Designing a nanobody against a lipocalin-like protein from Acinetobacter nectaris

The target, a lipocalin-like domain-containing protein: MKLYRTIILLSCSIPLIACAQTNSILKGQENFIGHWKAPHSEIVVDRNGTFKYSSAYQTENKTANTFEQSSSQSNISAPISQINNQKIQVGTGDFSTTFNVNKPPYQQNGAWHMTINSENYSK

The starting nanobody (VHH): EVQLVESGGGLVQPGGSLRLSCAASGRTSGNYAFGWFRQAPGKGRELVASIRASSGSTYYPDSVEGRFTISRDNAKRMVYLQMNSLRAEDTAVYYCAAKPLGSPPPPTIYWGQGTQVTVSS

In silico complex, binder last:
């Protein structure tokens, strides 16, 4: 057992609730925590209060003689400043970003879902 | 809709200066904020300067305040970052960014490809 530097996982097995450190900004919103996927985007809400969003959209020129590819990417990694059933706000100043919560996390058929900025996510 | 291309990175000694340039093209006539971010290995992207296109209002975090200056030339569609008194901890890939303001939230940030800045003796 002396080689386990990931001992944090073992210590959490006994006092389950006491081992889970959740940033206070997420209190009452713990169902948002996780790695959420949609067809062209991902959201990660970390227990430590960090929000990550990535998206990638591709537009291709389909002529046989030329290949042109256009992509649009958005990458956000920032602390959550507000999270509730209506919005998630992250970041600072003019680069602060607000995500609309259309449907907060809910379970259906054994899977978790939410709708953020009109995109459907599952985890 | 917005394309951003950075240039001006390179190797510089501590205490030196560099000026980064960002050429903006595409649909840039709206209400935008432009910014410079940096990302050191193993770290997240950090905002180091921003400027609001409409008002010219600027923001700098404490780590670069007084050393870095963002500016914009609207006629040339350029955004600049003047970096003075450079330190080893300023070593990073620097990214130009543009964000539309005042619209309902899509979380749209346009990014350039990045330019490397290395501060080493």
């Amino acid at each position: 057992m002396k080689l386990y530097r990931t001992i944090i996982l073992l210590s959490c097995s006994i006092p389950l609730i006491a081992c889970a450190q959740t940033n206070s900004i997420l209190k009452g919103q713990e169902n948002f925590i996780g790695h959420w996927k949609a067809p062209h985007s991902e959201i990660v809400v970390d227990r430590n209060g960090t929000f990550k969003y990535s998206s990638a959209y591709q537009t291709e020129n389909k002529t046989a003689n030329t290949f042109e590819q256009s992509s649009s990417q958005s990458n956000i990694s920032a602390p959550i400043s507000q999270i509730n059933n209506q919005k998630i706000q992250v970041g600072t100043g003019d680069f602060s970003t607000t995500f609309n919560v259309n449907k907060p996390p809910y379970q259906q058929n054994g899977a978790w879902h939410m709708t953020i900025n009109s995109e459907n996510y599952s985890k | 809709e917005v394309q951003l291309v950075e240039s001006g990175g390179g190797l510089v000694q501590p205490g030196g200066s560099l000026r980064l340039s960002c050429a903006a093209s595409g649909r840039t006539s709206g209400n935008y904020a432009f910014g410079w971010f940096r990302q050191a290995p193993g770290k997240g992207r950090e905002l180091v300067a921003s400027i609001r296109a409409s008002s010219g209002s600027t923001y700098y975090p404490d780590s670069v305040e007084g050393r870095f200056t963002i500016s914009r030339d609207n006629a040339k569609r350029m955004v600049y970052l003047q970096m003075n008194s450079l330190r080893a901890e300023d070593t990073a890939v620097y990214y130009c960014a543009a964000k539309p303001l005042g619209s309902p939230p899509p979380p749209t940030i346009y990014w350039g490809q990045g330019t490397q800045v290395t501060v080493s003796s």

Numbering runs sequentially along each chain, with no antibody scheme. Target residues are labelled as such, and all others belong to the binder. Every structure and binding effect here is computed rather than measured.

The site consists of several strands and a loop bearing target D94 and F95. Initially, the ring of target F95 lies against binder A33, F37, L47, S50, A97, K99 and I109, while R52 forms a salt bridge with target D94. In CDR3, P107 rests on target Y53, I76, T97 and F99.

1. L101R/P105S in the binder is predicted to leave binding about as it is. These CDR3 positions are peripheral: old and new residues alike only graze target D94 (from 101) and target N117 (from 105), which may explain their tolerance. The starting design is kept.

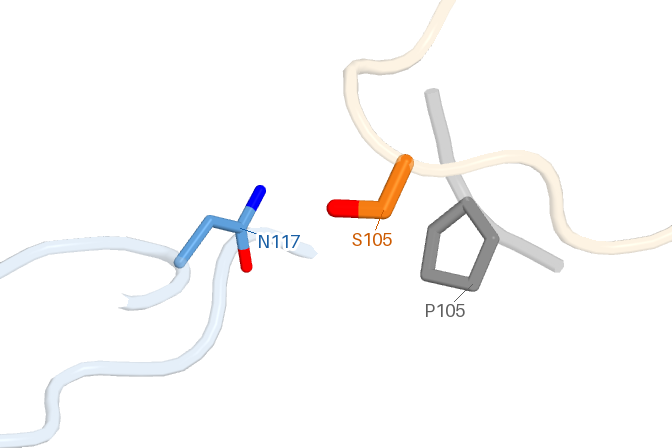
P105S near target N117, with the old side chain in gray, the new one in orange and the target in blue. Here and below, any dashes link polar atoms that lie close in one sampled model; only those that persist from model to model count as bonds in the text.

2. For T28I/P106I, the predicted binding outlook is positive. P106 only brushes target N117, whereas the branched, hydrophobic I106 sits against target Y57. R52 and L101 also settle against target D94, and W111 against target N75. Position 28 in CDR1 has no lasting contact either way, so I106 is the likelier cause, though it is not tested alone. Both changes carry forward.

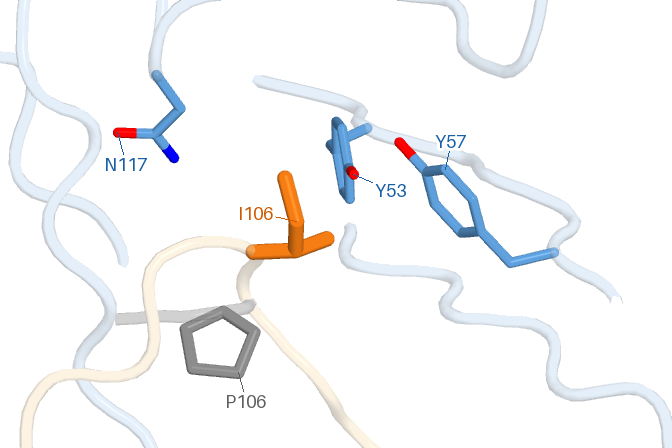
P106I with target Y53, Y57 and N117.

3. With F34I/L101P, predicted binding comes out far weaker than for the best design so far. F34 in CDR1 had skimmed target F95, and L101 had leaned on target D94. The variant cannot be placed reliably on the target. Shrinking a normally inward-facing residue or constraining CDR3 with proline could each distort the binding surface.

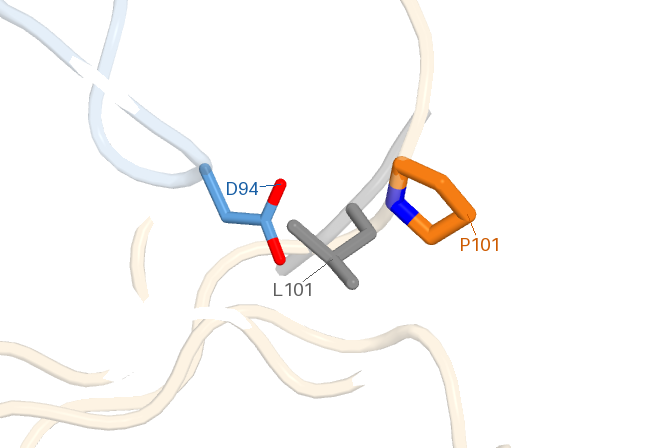
L101P beside target D94.

4. Upon P107R/T108S, the complex is predicted to form less readily. P107 had covered target T97 and F99 and made a backbone hydrogen bond to target S74, which T108 just reached. No dependable arrangement emerges, so the contacts cannot show which change is responsible.

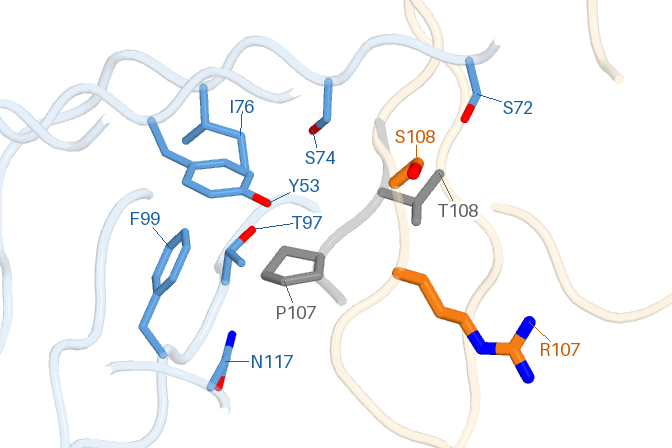
P107R/T108S overlaid on the earlier pose, near target S74, T97 and F99.

5. Modelled binding after Y59A/P107Y deteriorates sharply. Alanine removes a CDR2 ring that lightly met target T92, while tyrosine adds bulk where proline fitted against target T97 and F99. Either could be costly, and the variant's position is too uncertain to decide.

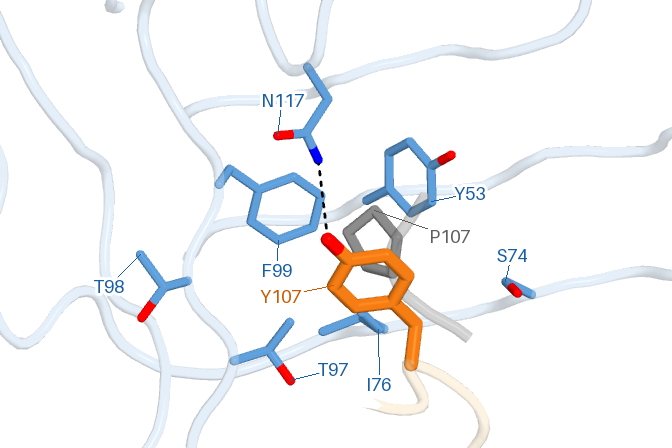
P107Y among target Y53, S74, I76, T97 and F99.

6. In terms of predicted binding, A33D/G35E makes the binder far inferior to the best design so far. In CDR1, A33 had touched target D94 and F95, with G35 at the edge of that ring. No convincing complex results, plausibly because the new carboxylates crowd a hydrophobic pocket and repel target D94.

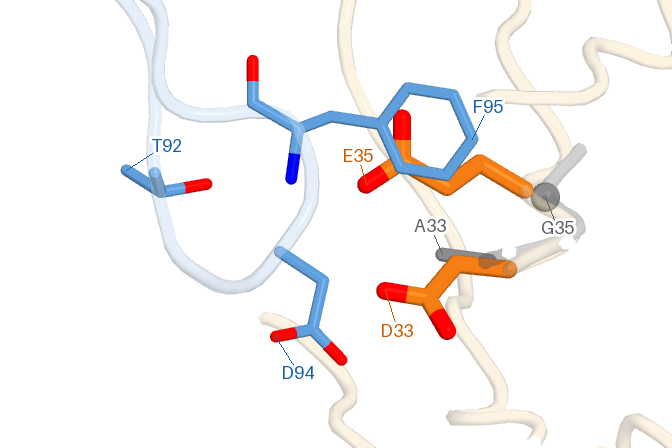
A33D/G35E overlaid on the earlier pose, with target T92, D94 and F95.

7. I106P/P107G in the binder is expected to leave binding roughly unchanged. The nanobody shifts, and P106 takes up a role like that of the former P107, contacting target Y53, S74 and F99 and hydrogen bonding through its backbone to target T97. G107 and T108 bond to the backbone of target N75, but S50 leaves target F95 and L101 leaves target D94. Gains and losses appear to cancel, and the variant is not adopted.

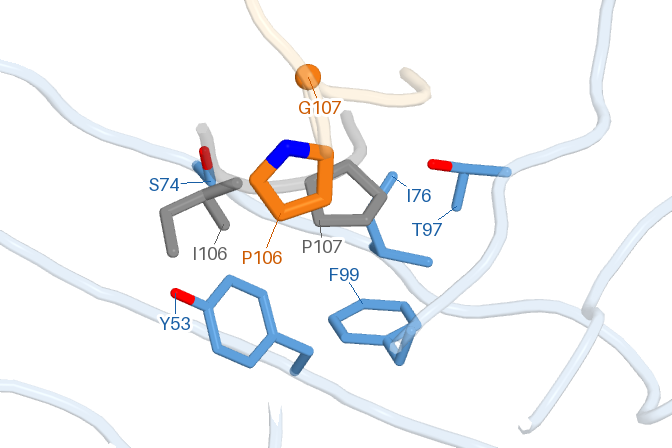
I106P/P107G with target Y53, S74, I76, T97 and F99.

8. For P105D/P107R, the predicted binding outlook is strongly positive. D105 only grazes target T97, much as proline grazed target N117, and R107 gives up its predecessor's contacts without making steady new ones. However, the binder repositions. Framework F37 meets target I76, framework R45 lies against target N75 with a hydrogen bond between their backbones, and I106 leaves target Y57. The benefit probably comes from this new fit. P107R also appears in the poorer variant 4, so its effect seems to depend on its neighbours. Both changes carry forward.

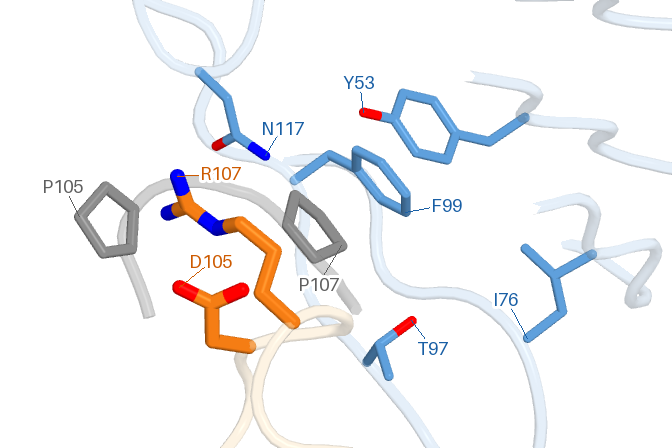
P105D/P107R with target Y53, I76, T97, F99 and N117.

9. With S50Y/K99I, computed binding comes out much weaker than for the best design so far, and no reliable pose is found. Both original residues flank target F95, and K99 also hydrogen bonds to the backbone of target D94. Isoleucine has no side-chain donor for that bond, and tyrosine may fill space the target's ring needs.

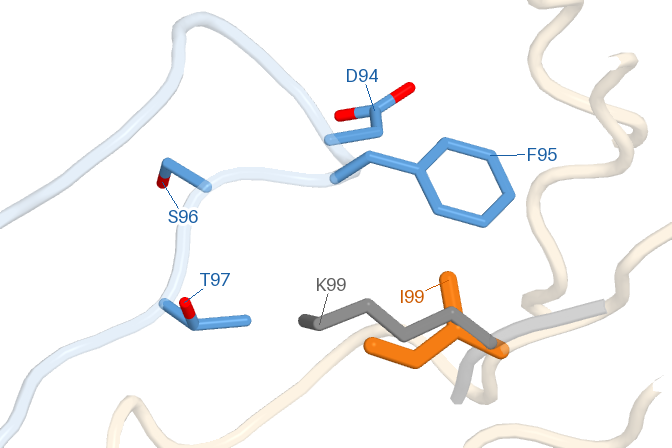
K99I overlaid on the earlier pose, with target D94, F95, S96 and T97.

10. Upon G35D/D105N, the complex is predicted to form far less readily, with no trustworthy placement. Asparagine neutralizes a residue only marginally in contact with target T97, while D35 puts a charge beside target F95. The parallel with variant 6 casts suspicion on position 35 without isolating it.

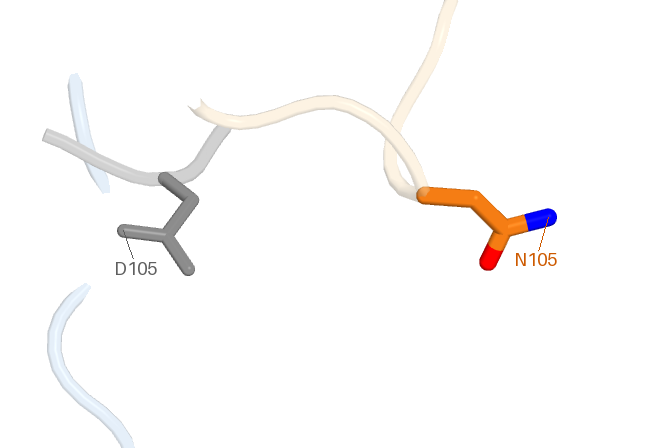
D105N overlaid on the earlier pose, with no target residue near enough to draw.

11. Modelled binding after P104T/I106P deteriorates. T104 keeps proline's backbone hydrogen bond with target T98 and adds contact with target T97. I106, by now nestled among target Y53, I76, T97 and F99, becomes a shorter proline that misses target I76. F37 loses that residue too. Thinner coverage of this hydrophobic patch may account for the decline.

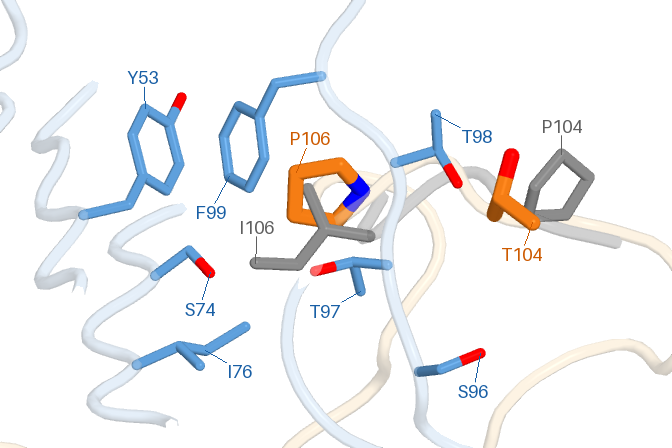
P104T/I106P with target Y53, I76, T97, T98 and F99.

12. In terms of predicted binding, S55D/P104T makes the binder superior to the best design so far. T104 again adds contact with target T97 and preserves the bond to target T98, while position 55 in CDR2 has no steady contact before or after. Threonine offers the visible explanation, though D55 may contribute. F37 again parts from target I76, which points to I106P as the liability in variant 11. S55D and P104T carry forward.

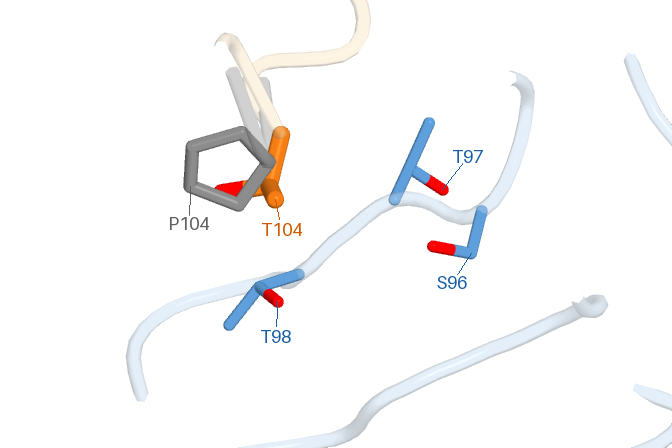
P104T beside target S96, T97 and T98.

13. Y59G/I106T in the binder is predicted to weaken binding greatly. The smaller, more polar T106 retains target Y53, T97 and F99 but loses target I76, as proline did in variant 11. G59 gives up a faint contact with target T92 and may also loosen CDR2.

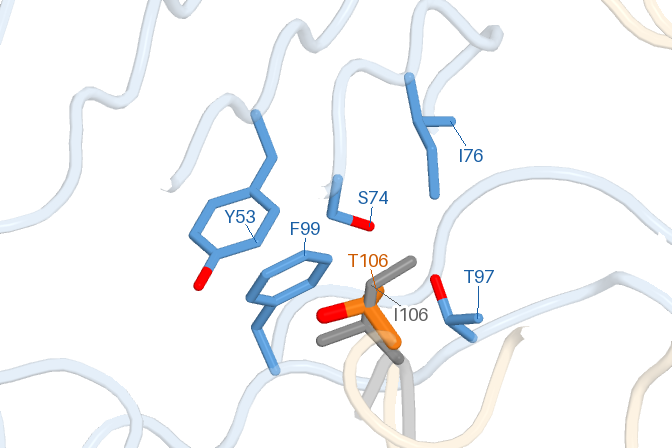
I106T with target Y53, S74, I76, T97 and F99.

14. For G35S/A98V, the predicted binding outlook is strongly negative. S35 presses on target F95 where glycine hardly reached it, position 98 remains marginal, and A97 loses its contact with the ring. Even a small added side chain may unseat target F95, although valine could instead disturb the base of CDR3.

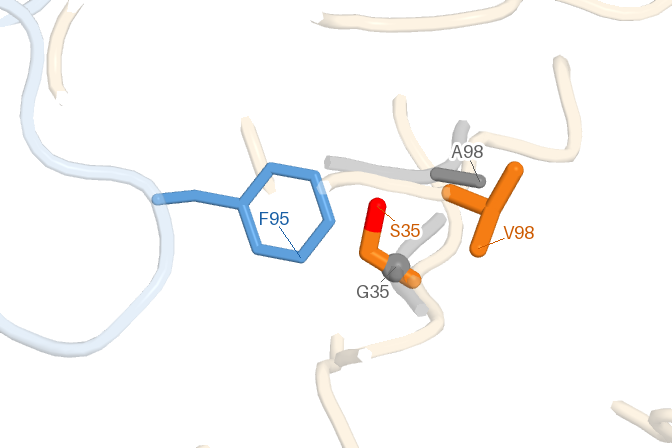
G35S/A98V around target F95.

15. With Y59V/K99Y, expected binding comes out far weaker than for the best design so far. Y59 had skimmed target T92, while the slender K99 had lined target F95 and bonded to the backbone of target D94. A rigid tyrosine may be unable to do both jobs, but there is no credible pose to confirm this.

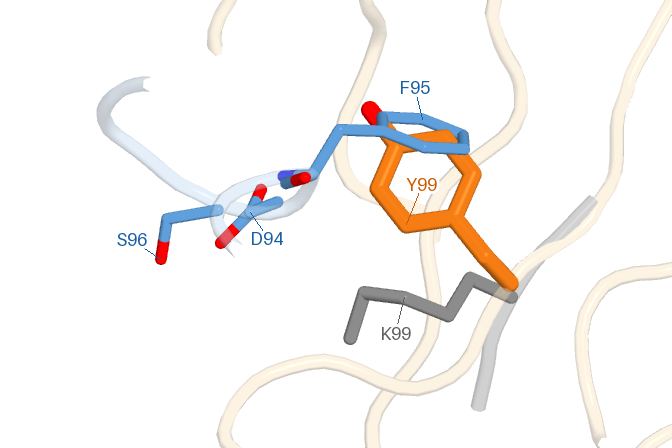
K99Y overlaid on the earlier pose, with target D94, F95 and S96.

16. Upon A97P/T104S, the complex is predicted to form less readily. S104 keeps the backbone bond to target T98 but no longer rests on target T97, presumably for lack of threonine's methyl group. P97 still meets target F95, yet L47 no longer does, suggesting a reshaped pocket.

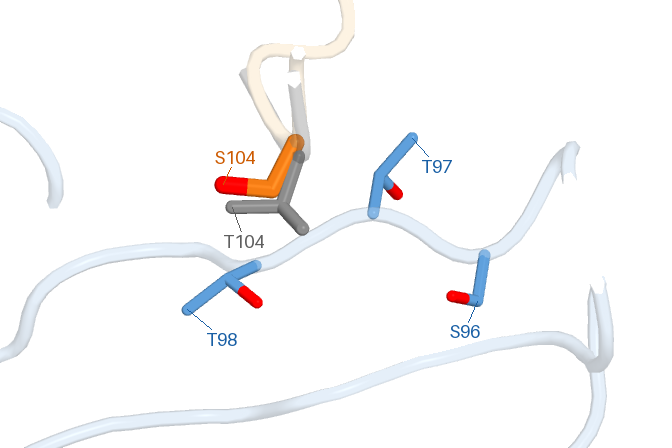
T104S beside target S96, T97 and T98.

17. Modelled binding after R52L/I109N deteriorates severely, leaving no well-defined complex. Leucine cannot replace the salt bridge to target D94, and asparagine brings a polar amide where isoleucine lay against target F95. Either loss could explain the result.

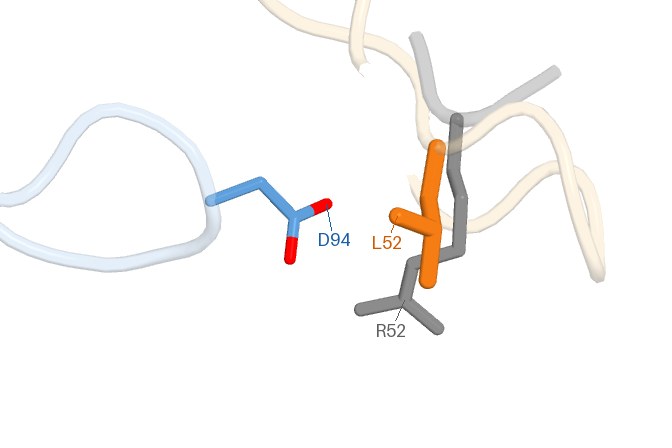
R52L beside target D94.

The best design overall is variant 12, which carries T28I/S55D/P104T/P105D/P106I/P107R. It is predicted to bind far better than the start, with moderate confidence in the modelled interface.

Its sequence: EVQLVESGGGLVQPGGSLRLSCAASGRISGNYAFGWFRQAPGKGRELVASIRASDGSTYYPDSVEGRFTISRDNAKRMVYLQMNSLRAEDTAVYYCAAKPLGSTDIRTIYWGQGTQVTVSS

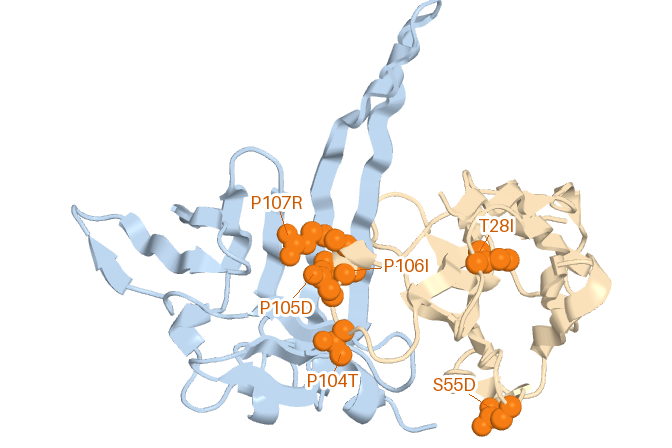
The final complex, with the target in pale blue, the binder in pale orange and side chains that differ from the start as orange spheres.

For this target, the predictions favor a largely nonpolar pocket around target F95, with small residues at binder positions 33, 35, 50 and 97 and hydrophobic walls from F37, L47 and I109. Target D94 is best served by R52 at its carboxylate, K99 at its backbone and L101 alongside. On the strands, the predictions favor a hydrophobic residue such as I106, large enough to span target Y53, I76, T97 and F99, and a threonine at 104 to touch target T97 while pairing with the backbone of target T98. The pose that accompanies D105 and R107 also engages the framework, with R45 hydrogen bonding to target Q73, N75 and S77, and W111 lying on target I76.

Because changes come in pairs, individual blame remains an inference. Still, the predictions disfavor acids or added bulk in the pocket, replacement of R52 or K99, and a shorter residue at 106 in the final pose. Y59 also seems worth keeping: every variant lacking it fares far worse, although its slight contact does not explain why.